Researcher: The target is a cyanobacterial excinuclease ABC subunit C domain protein: MASYPSFSVDQILSNPNAVNPWLLEAKPFTQKRELPSVAAIYFVLRADEILYSGSSINLRKRWNGSGHRISQLIVDRPLENEIQLTWLRCQGNQRLYLQNMEMALIRGLDPLLNKTFKRTKNK

The starting nanobody, numbered sequentially along its chain, is: QVQLQESGGGLVQAGGSLRLSCAASGNISSIYVMGWYRQAPGKEREFVAAIERDGRTQYADSVKGRFTISRDNAKNTVYLQMNSLKPEDTAVYYCASPVYGYWGQGTQVTVSS

A model of the two together, with the target as the first chain:
């Protein structure tokens, strides 16, 4: 099993650009049933683009449940066979800072679709 | 779908240099990020270096200034130039694009003190 880059809360908040989503744990979107049941910050990748970043207390449930707008967008376009999902596991006290880390990563990495979803993300 | 084969490992004294090569059997130009990872005995595999299709690079702190990753898309090859080698660089080195599950078989690098 590979050891992936890890980051502290302070590292993410102070230097989000040090996170390269292509170097993290990954599964293709078509294998989302195999996602781990962990708290995580996740990335939606297509080729050389970061399409979206989000967070969840349970990655598997988020991507396999209802009401997940980015998952529905991937299906509707369709993009299923082009999407890789990558994630940073958040354990212990890191879970308290999921939204702070997510916001820092969105600002630093500027994913293409997070601006589009800002007005509806809080639903 | 892409097969990766590393070469260039071996035994070298501390302070020495080695150049690793990673030959790919498929079209590497469609793979945005290629990288090198390493695993020492009894340790977890760790990130070493990455290079994007456009040539932008990233390095682990432990190798910055000593290692240089490069990429030749026309030859489907990725390189790792390792200078100022230290005993703690001893490991099996893997060429990879982990987001797609592409991993080479590894090449042993041993740095004697």
């Amino acid at each position: 099993m590979a050891s992936y880059p890890s980051f502290s809360v302070d590292q993410i908040l102070s230097n989000p650009n040090a996170v390269n989503p292509w170097l993290l744990e990954a599964k293709p979107f078509t294998q989302k049933r195999e996602l781990p049941s962990v708290a995580a910050i996740y990335f939606v990748l297509r080729a050389d683009e970061i399409l979206y970043s989000g967070s969840s207390i349970n990655l598997r449930k988020r991507w396999n449940g209802s009401g997940h707008r980015i998952s529905q967008l991937i299906v509707d376009r369709p993009l299923e066979n082009e999407i890789q999902l990558t994630w940073l596991r958040c354990q212990g006290n890191q879970r308290l800072y999921l939204q702070n880390m997510e916001m820092a990563l969105i600002r630093g990495l500027d994913p293409l679709l997070n601006k589009t979803f800002k007005r509806t993300k809080n639903k | 779908q892409v097969q990766l084969q590393e070469s260039g490992g071996g035994l070298v004294q501390a302070g020495g240099s080695l150049r690793l090569s990673c030959a790919a059997s498929g079209n590497i130009s469609s793979i945005y990020v290629m990288g090198w990872y390493r695993q020492a005995p009894g340790k977890e595999r760790e990130f070493v270096a990455a290079i994007e299709r456009d040539g932008r690079t990233q390095y682990a702190d432990s190798v910055k200034g000593r290692f240089t990753i490069s990429r030749d898309n026309a030859k489907n090859t990725v390189y790792l130039q390792m200078n100022s080698l230290k005993p703690e660089d001893t490991a099996v080195y893997y060429c990879a694009s982990p987001v797609y599950g592409y991993w080479g078989q590894g090449t042993q690098v041993t740095v004697s003190s």

How does it sit?

Modeller: All structures and binding effects here are computed, not measured. The binder's Tyr32 and Val33 in CDR1 and Val99 in CDR3 lie against the target's Trp22. Val33, framework Phe47 and Ala50 in CDR2 cover neighbouring Leu23. Further out, the binder's Arg53 forms a salt bridge with target Asp48, and its Gln58 and Arg45 hydrogen-bond to Asn20 and Ser3 respectively. This design is our initial reference.

Researcher: Does it bind better with methionine in place of Val33 and histidine in place of Val99?

Modeller: No, it is predicted to bind worse. Val33 touches the target's Trp22 and Leu23, and Val99 its Trp22, Ala26 and Gln84. The candidate has no reliable pose. Larger side chains may crowd this surface, though either mutation could be responsible.

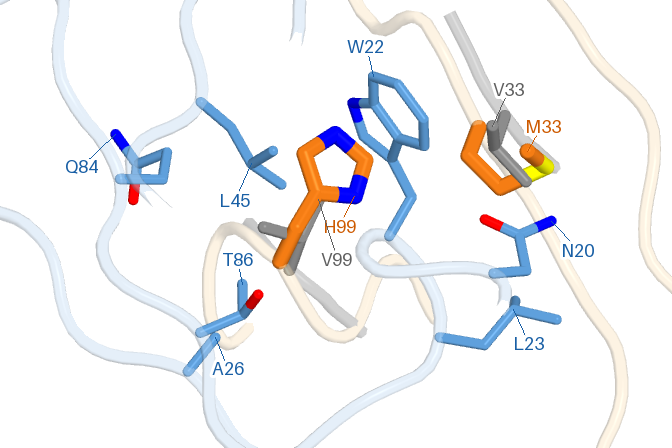
Met33 and His99 near target Trp22, Leu23 and Gln84, with old side chains gray, new ones orange and target residues blue. Only one of the repeated predictions is pictured each time, with dashes for its possible hydrogen bonds; the text goes by what most predictions agree on, which may be fewer bonds.

Researcher: Is valine in place of Ala50, with serine in place of Glu52, a downgrade from the reference?

Modeller: Yes, a large predicted downgrade, with no dependable placement. In CDR2, Ala50 rests on the target's Leu23 while Glu52 only grazes Asn20. Valine may need more room than Leu23 leaves, but the serine could also matter.

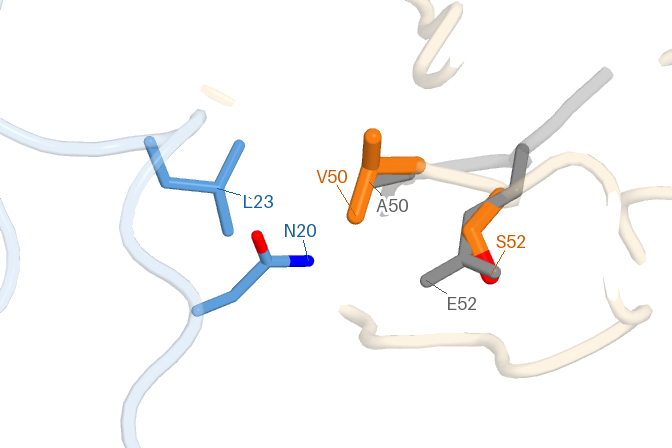
Val50 and Ser52 beside target Leu23 and Asn20.

Researcher: Would tryptophan in place of Tyr32 and serine in place of Tyr100 hurt binding?

Modeller: Yes, they are predicted to hurt badly. Tyr32 lies against the target's Trp22 and Asp48, and Tyr100 against Gln84. Enlarging one ring while removing the other leaves no convincing pose, and the effects cannot be separated.

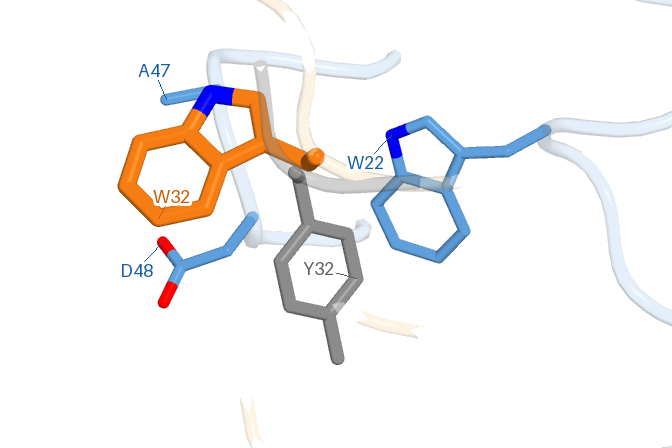
Trp32 near target Trp22, Ala47 and Asp48.

Researcher: Claim: glycine in place of Val99 makes a better binder. Agree or disagree?

Modeller: Agree, it is predicted to bind better. Valine's side-chain contacts give way to a hydrogen bond between the backbones of Gly99 and target Trp22. The binder's Pro98 gains a backbone hydrogen bond to Gln84, and Tyr100 shifts from Gln84 to Trp22 and Ala47. Lacking a side chain, glycine probably lets CDR3 settle closer. This becomes the reference.

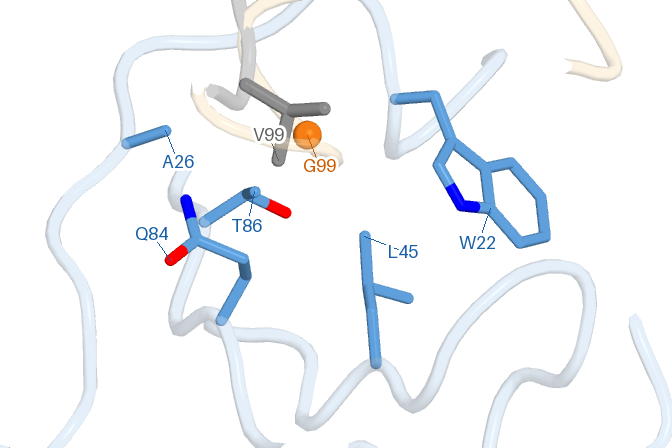
Gly99 near target Trp22, Ala26 and Gln84.

Researcher: Tell me whether valine in place of Pro98 gains or loses affinity.

Modeller: It loses a great deal of predicted affinity. Pro98 sits against the target's Leu23 besides bonding to Gln84, and the valine version finds no trustworthy pose. Both residues are nonpolar, so proline's shape and its restraint on the loop are probably what count.

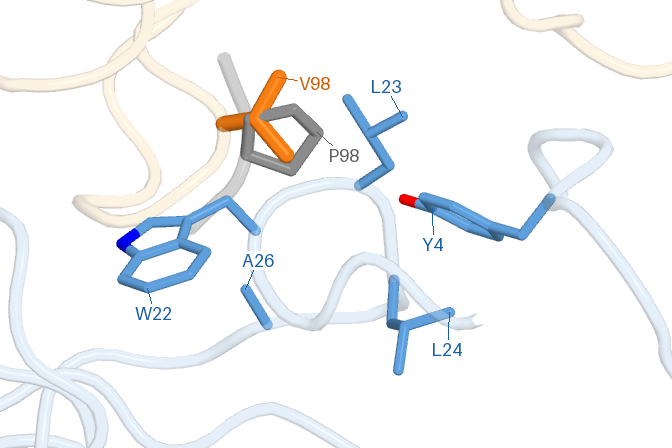
Val98 near target Trp22, Leu23 and Leu24.

Researcher: Would leucine in place of Tyr32 and lysine in place of Pro98 strengthen the grip?

Modeller: No, the modelled grip is much weaker and the placement uncertain. The binder loses the ring touching target Trp22 and swaps the proline on Leu23 for a flexible, charged chain. Losing proline may be enough, although the leucine is not tested alone.

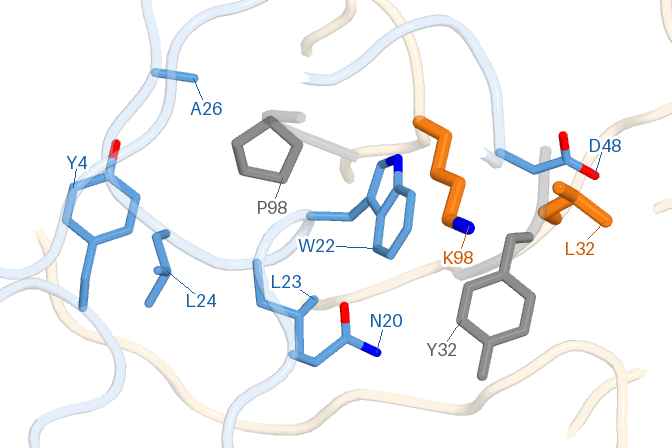
Lys98 and Leu32 overlaid on the reference pose, near target Trp22 and Leu23.

Researcher: Is binding better with asparagine in place of Gly99 and lysine in place of Tyr100?

Modeller: No, the prediction is far worse, without a credible pose. Asparagine adds bulk where Gly99 meets the backbone of target Trp22, and lysine removes the ring lying on Trp22 and Ala47. Either could unseat CDR3.

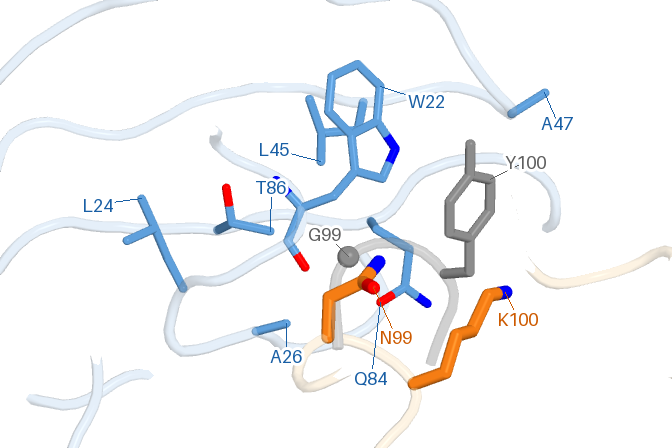
Asn99 and Lys100 near target Trp22 and Ala47.

Researcher: Should histidines in place of Tyr32 and Tyr100 be considered a downgrade?

Modeller: No, they are a predicted upgrade. His32 keeps the contact with target Trp22. His100 still touches Trp22 and Ala47, reaches Asp48, and hydrogen-bonds to Ala47's backbone, while the binder's Val33 picks up Asn20. Histidine offers a smaller flat ring with hydrogen-bonding nitrogens, which seems to suit this partly polar edge. The pair shares the credit, and both enter the reference.

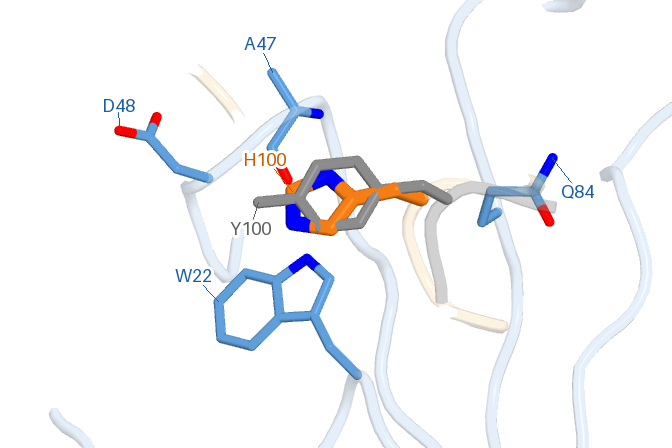
His100 near target Trp22, Ala47 and Asp48.

Researcher: Would tryptophan in place of Ala50 and arginine in place of His100 do harm?

Modeller: Yes, severe harm is predicted, and no pose is reliable. Tryptophan puts a bulky ring where a methyl group meets target Leu23. Arginine might look attractive near Asp48, but it replaces a ring that both packs and hydrogen-bonds at Ala47. The blame could lie with either.

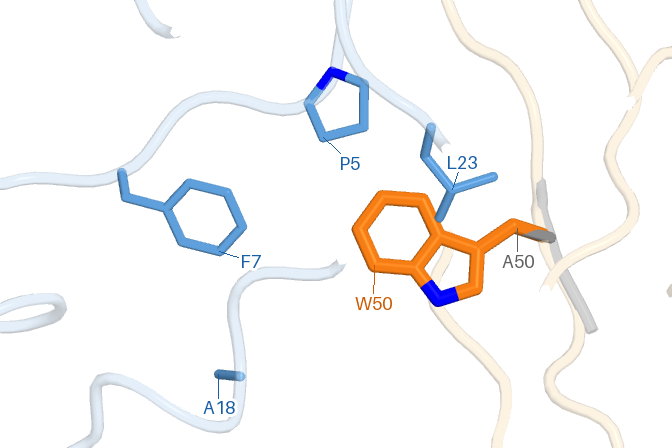
Trp50 overlaid on the reference pose, near target Pro5, Phe7 and Leu23.

Researcher: Claim: leucine in place of His32, with proline in place of Ala50, improves on the reference. Agree?

Modeller: Disagree; predicted binding is far worse, with no settled placement. Leucine removes the ring beside target Trp22. Proline, lacking a backbone amide hydrogen, may distort the binder strand facing Leu23. Both explanations are inferences.

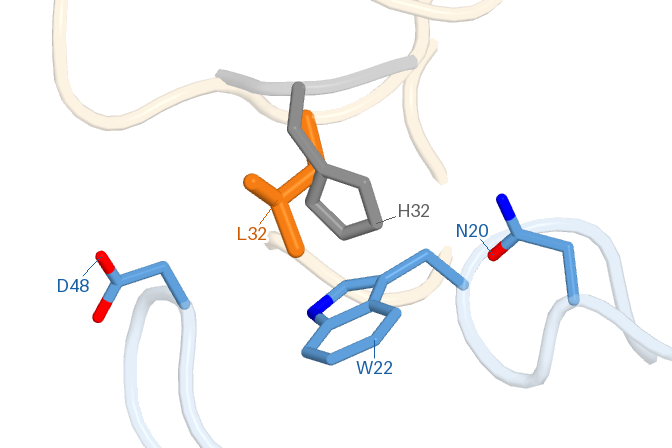
Leu32 near target Asn20, Trp22 and Asp48.

Researcher: Does lysine in place of Gly99 gain or lose affinity?

Modeller: It loses heavily in the prediction and cannot be placed with confidence. This lone mutation implicates position 99 directly. A long, charged side chain probably prevents the close approach that lets glycine bond to the backbone of target Trp22.

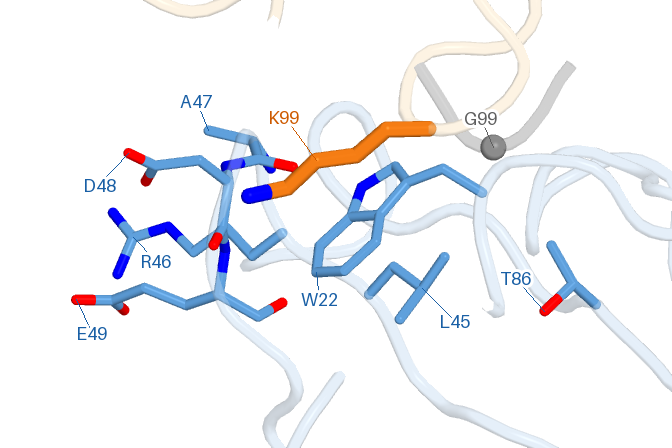
Lys99 overlaid on the reference pose, near target Trp22, Leu45 and Thr86.

Researcher: Would serine in place of Ala50 and aspartate in place of Ser97 tighten the grip?

Modeller: No, the computed grip weakens greatly. Ser50 still touches target Leu23, and Asp97 in CDR3 skims Trp22 as serine does. The binder's His100 gains a hydrogen bond to Asp48, while Val33 loses Asn20. These small shifts don't explain the drop. Placing a hydroxyl and a charge beside nonpolar residues may be costly.

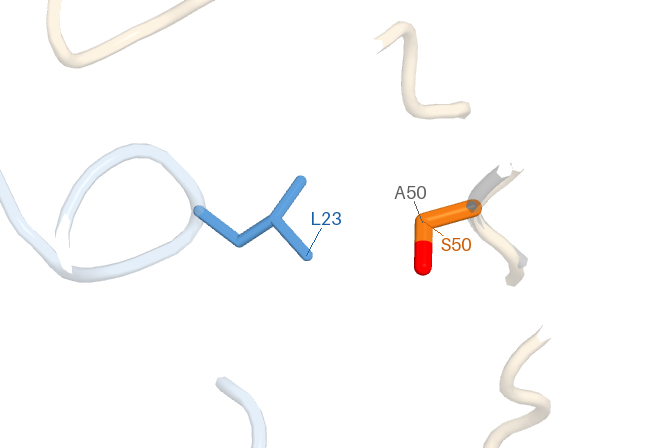
Ser50 beside target Leu23.

Researcher: Does it bind better with tryptophan in place of Ser97 and arginine in place of Pro98?

Modeller: No, far worse by prediction, and the pose is unresolved. Ser97 hardly reaches target Trp22, so a ring could add contact, but arginine removes the proline on Leu23. That loss may mask whatever tryptophan does.

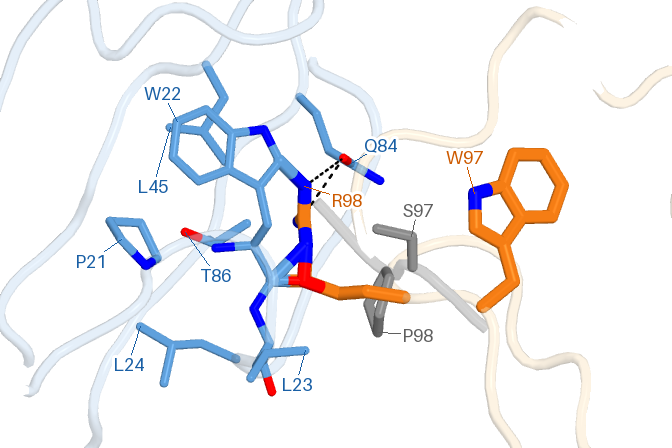
Trp97 and Arg98 near target Trp22, Leu23 and Leu24.

Researcher: Is tyrosine in place of Gly35 a downgrade?

Modeller: Yes, a steep predicted downgrade, leaving no believable pose. Gly35, at the end of CDR1, only brushes target Leu23. Its value is probably the space it leaves, which a tyrosine ring would fill.

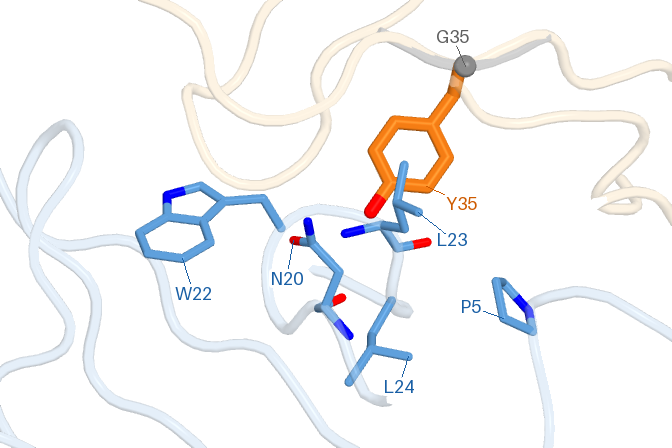
Tyr35 overlaid on the reference pose, near target Trp22 and Leu23.

Researcher: Would glutamine in place of Val33 and phenylalanine in place of Ser97 hurt?

Modeller: Yes, they are expected to hurt. Phe97 does make real contact with target Trp22, and the binder's His100 gains a hydrogen bond to Asp48. But where Val33 fits against Asn20 and Leu23, glutamine merely grazes Asn20 and Trp22. Losing nonpolar cover on Leu23 plausibly outweighs the gains.

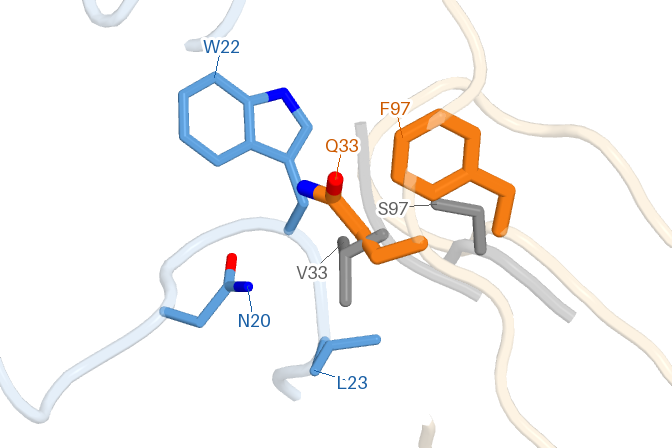
Gln33 and Phe97 near target Asn20, Trp22 and Leu23.

Researcher: Claim: serine in place of Glu52, with glutamine in place of Gly99, gives a better binder. Agree?

Modeller: Disagree; it is predicted to be much worse, with no firm placement. Glu52 has only a marginal contact with target Asn20, so I suspect the added bulk at the backbone bond to Trp22, without being able to clear the serine.

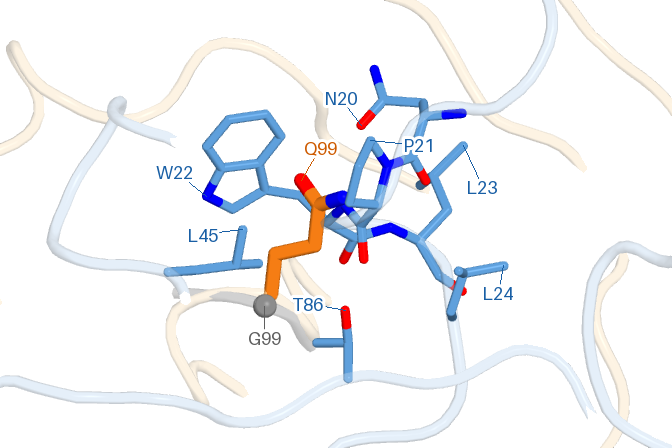
Gln99 overlaid on the reference pose, near target Trp22 and Leu45.

Researcher: Tell me whether isoleucine in place of Ser30 and histidine in place of Ser97 gain or lose affinity.

Modeller: They gain predicted affinity. In CDR1, Ser30 scarcely reaches target Asp48, whereas Ile30 rests on Ala47. His97 turns a glancing contact with Trp22 into proper packing. The binder's Pro98 adds Tyr4, though His100 stops packing on Trp22. Both mutations seem to fill unused space, so neither gets sole credit, and both are kept.

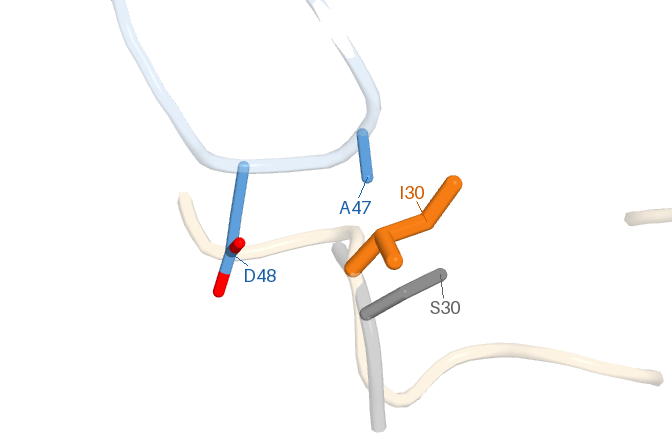
Ile30 near target Ala47 and Asp48.

Researcher: Which design comes out best overall?

Modeller: That one, carrying Ile30, His32, His97, Gly99 and His100. It has a confidently modelled interface and is predicted to bind far better than the start. Its sequence is: QVQLQESGGGLVQAGGSLRLSCAASGNISIIHVMGWYRQAPGKEREFVAAIERDGRTQYADSVKGRFTISRDNAKNTVYLQMNSLKPEDTAVYYCAHPGHGYWGQGTQVTVSS

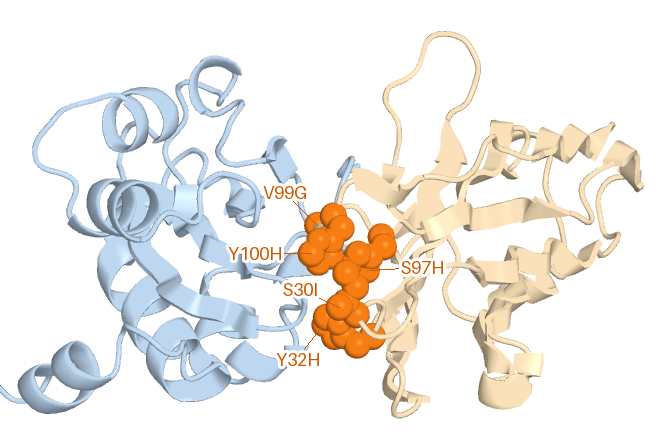
The whole final complex, with the target pale blue, the binder pale orange and side chains that differ from the start as orange spheres.

Researcher: What does this target want from a binder?

Modeller: The predictions favor a close fit around its helical Trp22 and Leu23. Trp22 takes compact rings from the binder's His32 and His97, plus hydrogen bonds from His100 and the Gly99 backbone. Leu23 takes small nonpolar side chains at binder positions 33, 50 and 98. Target Ala47 accommodates Ile30 and offers its backbone to His100.

Around that core, the binder's framework Tyr37, Arg45 and Phe47 hold the target's N-terminal stretch, and its Glu52, Arg56 and Gln58 hydrogen-bond to Asn20 and the backbones of Asn17 and Ala18, respectively.

The predictions argue most directly against replacing the binder's Pro98 or adding bulk at Gly35 or Gly99. They also favor keeping Val33, Ala50 and rings at 32 and 100, though that evidence comes from paired mutations.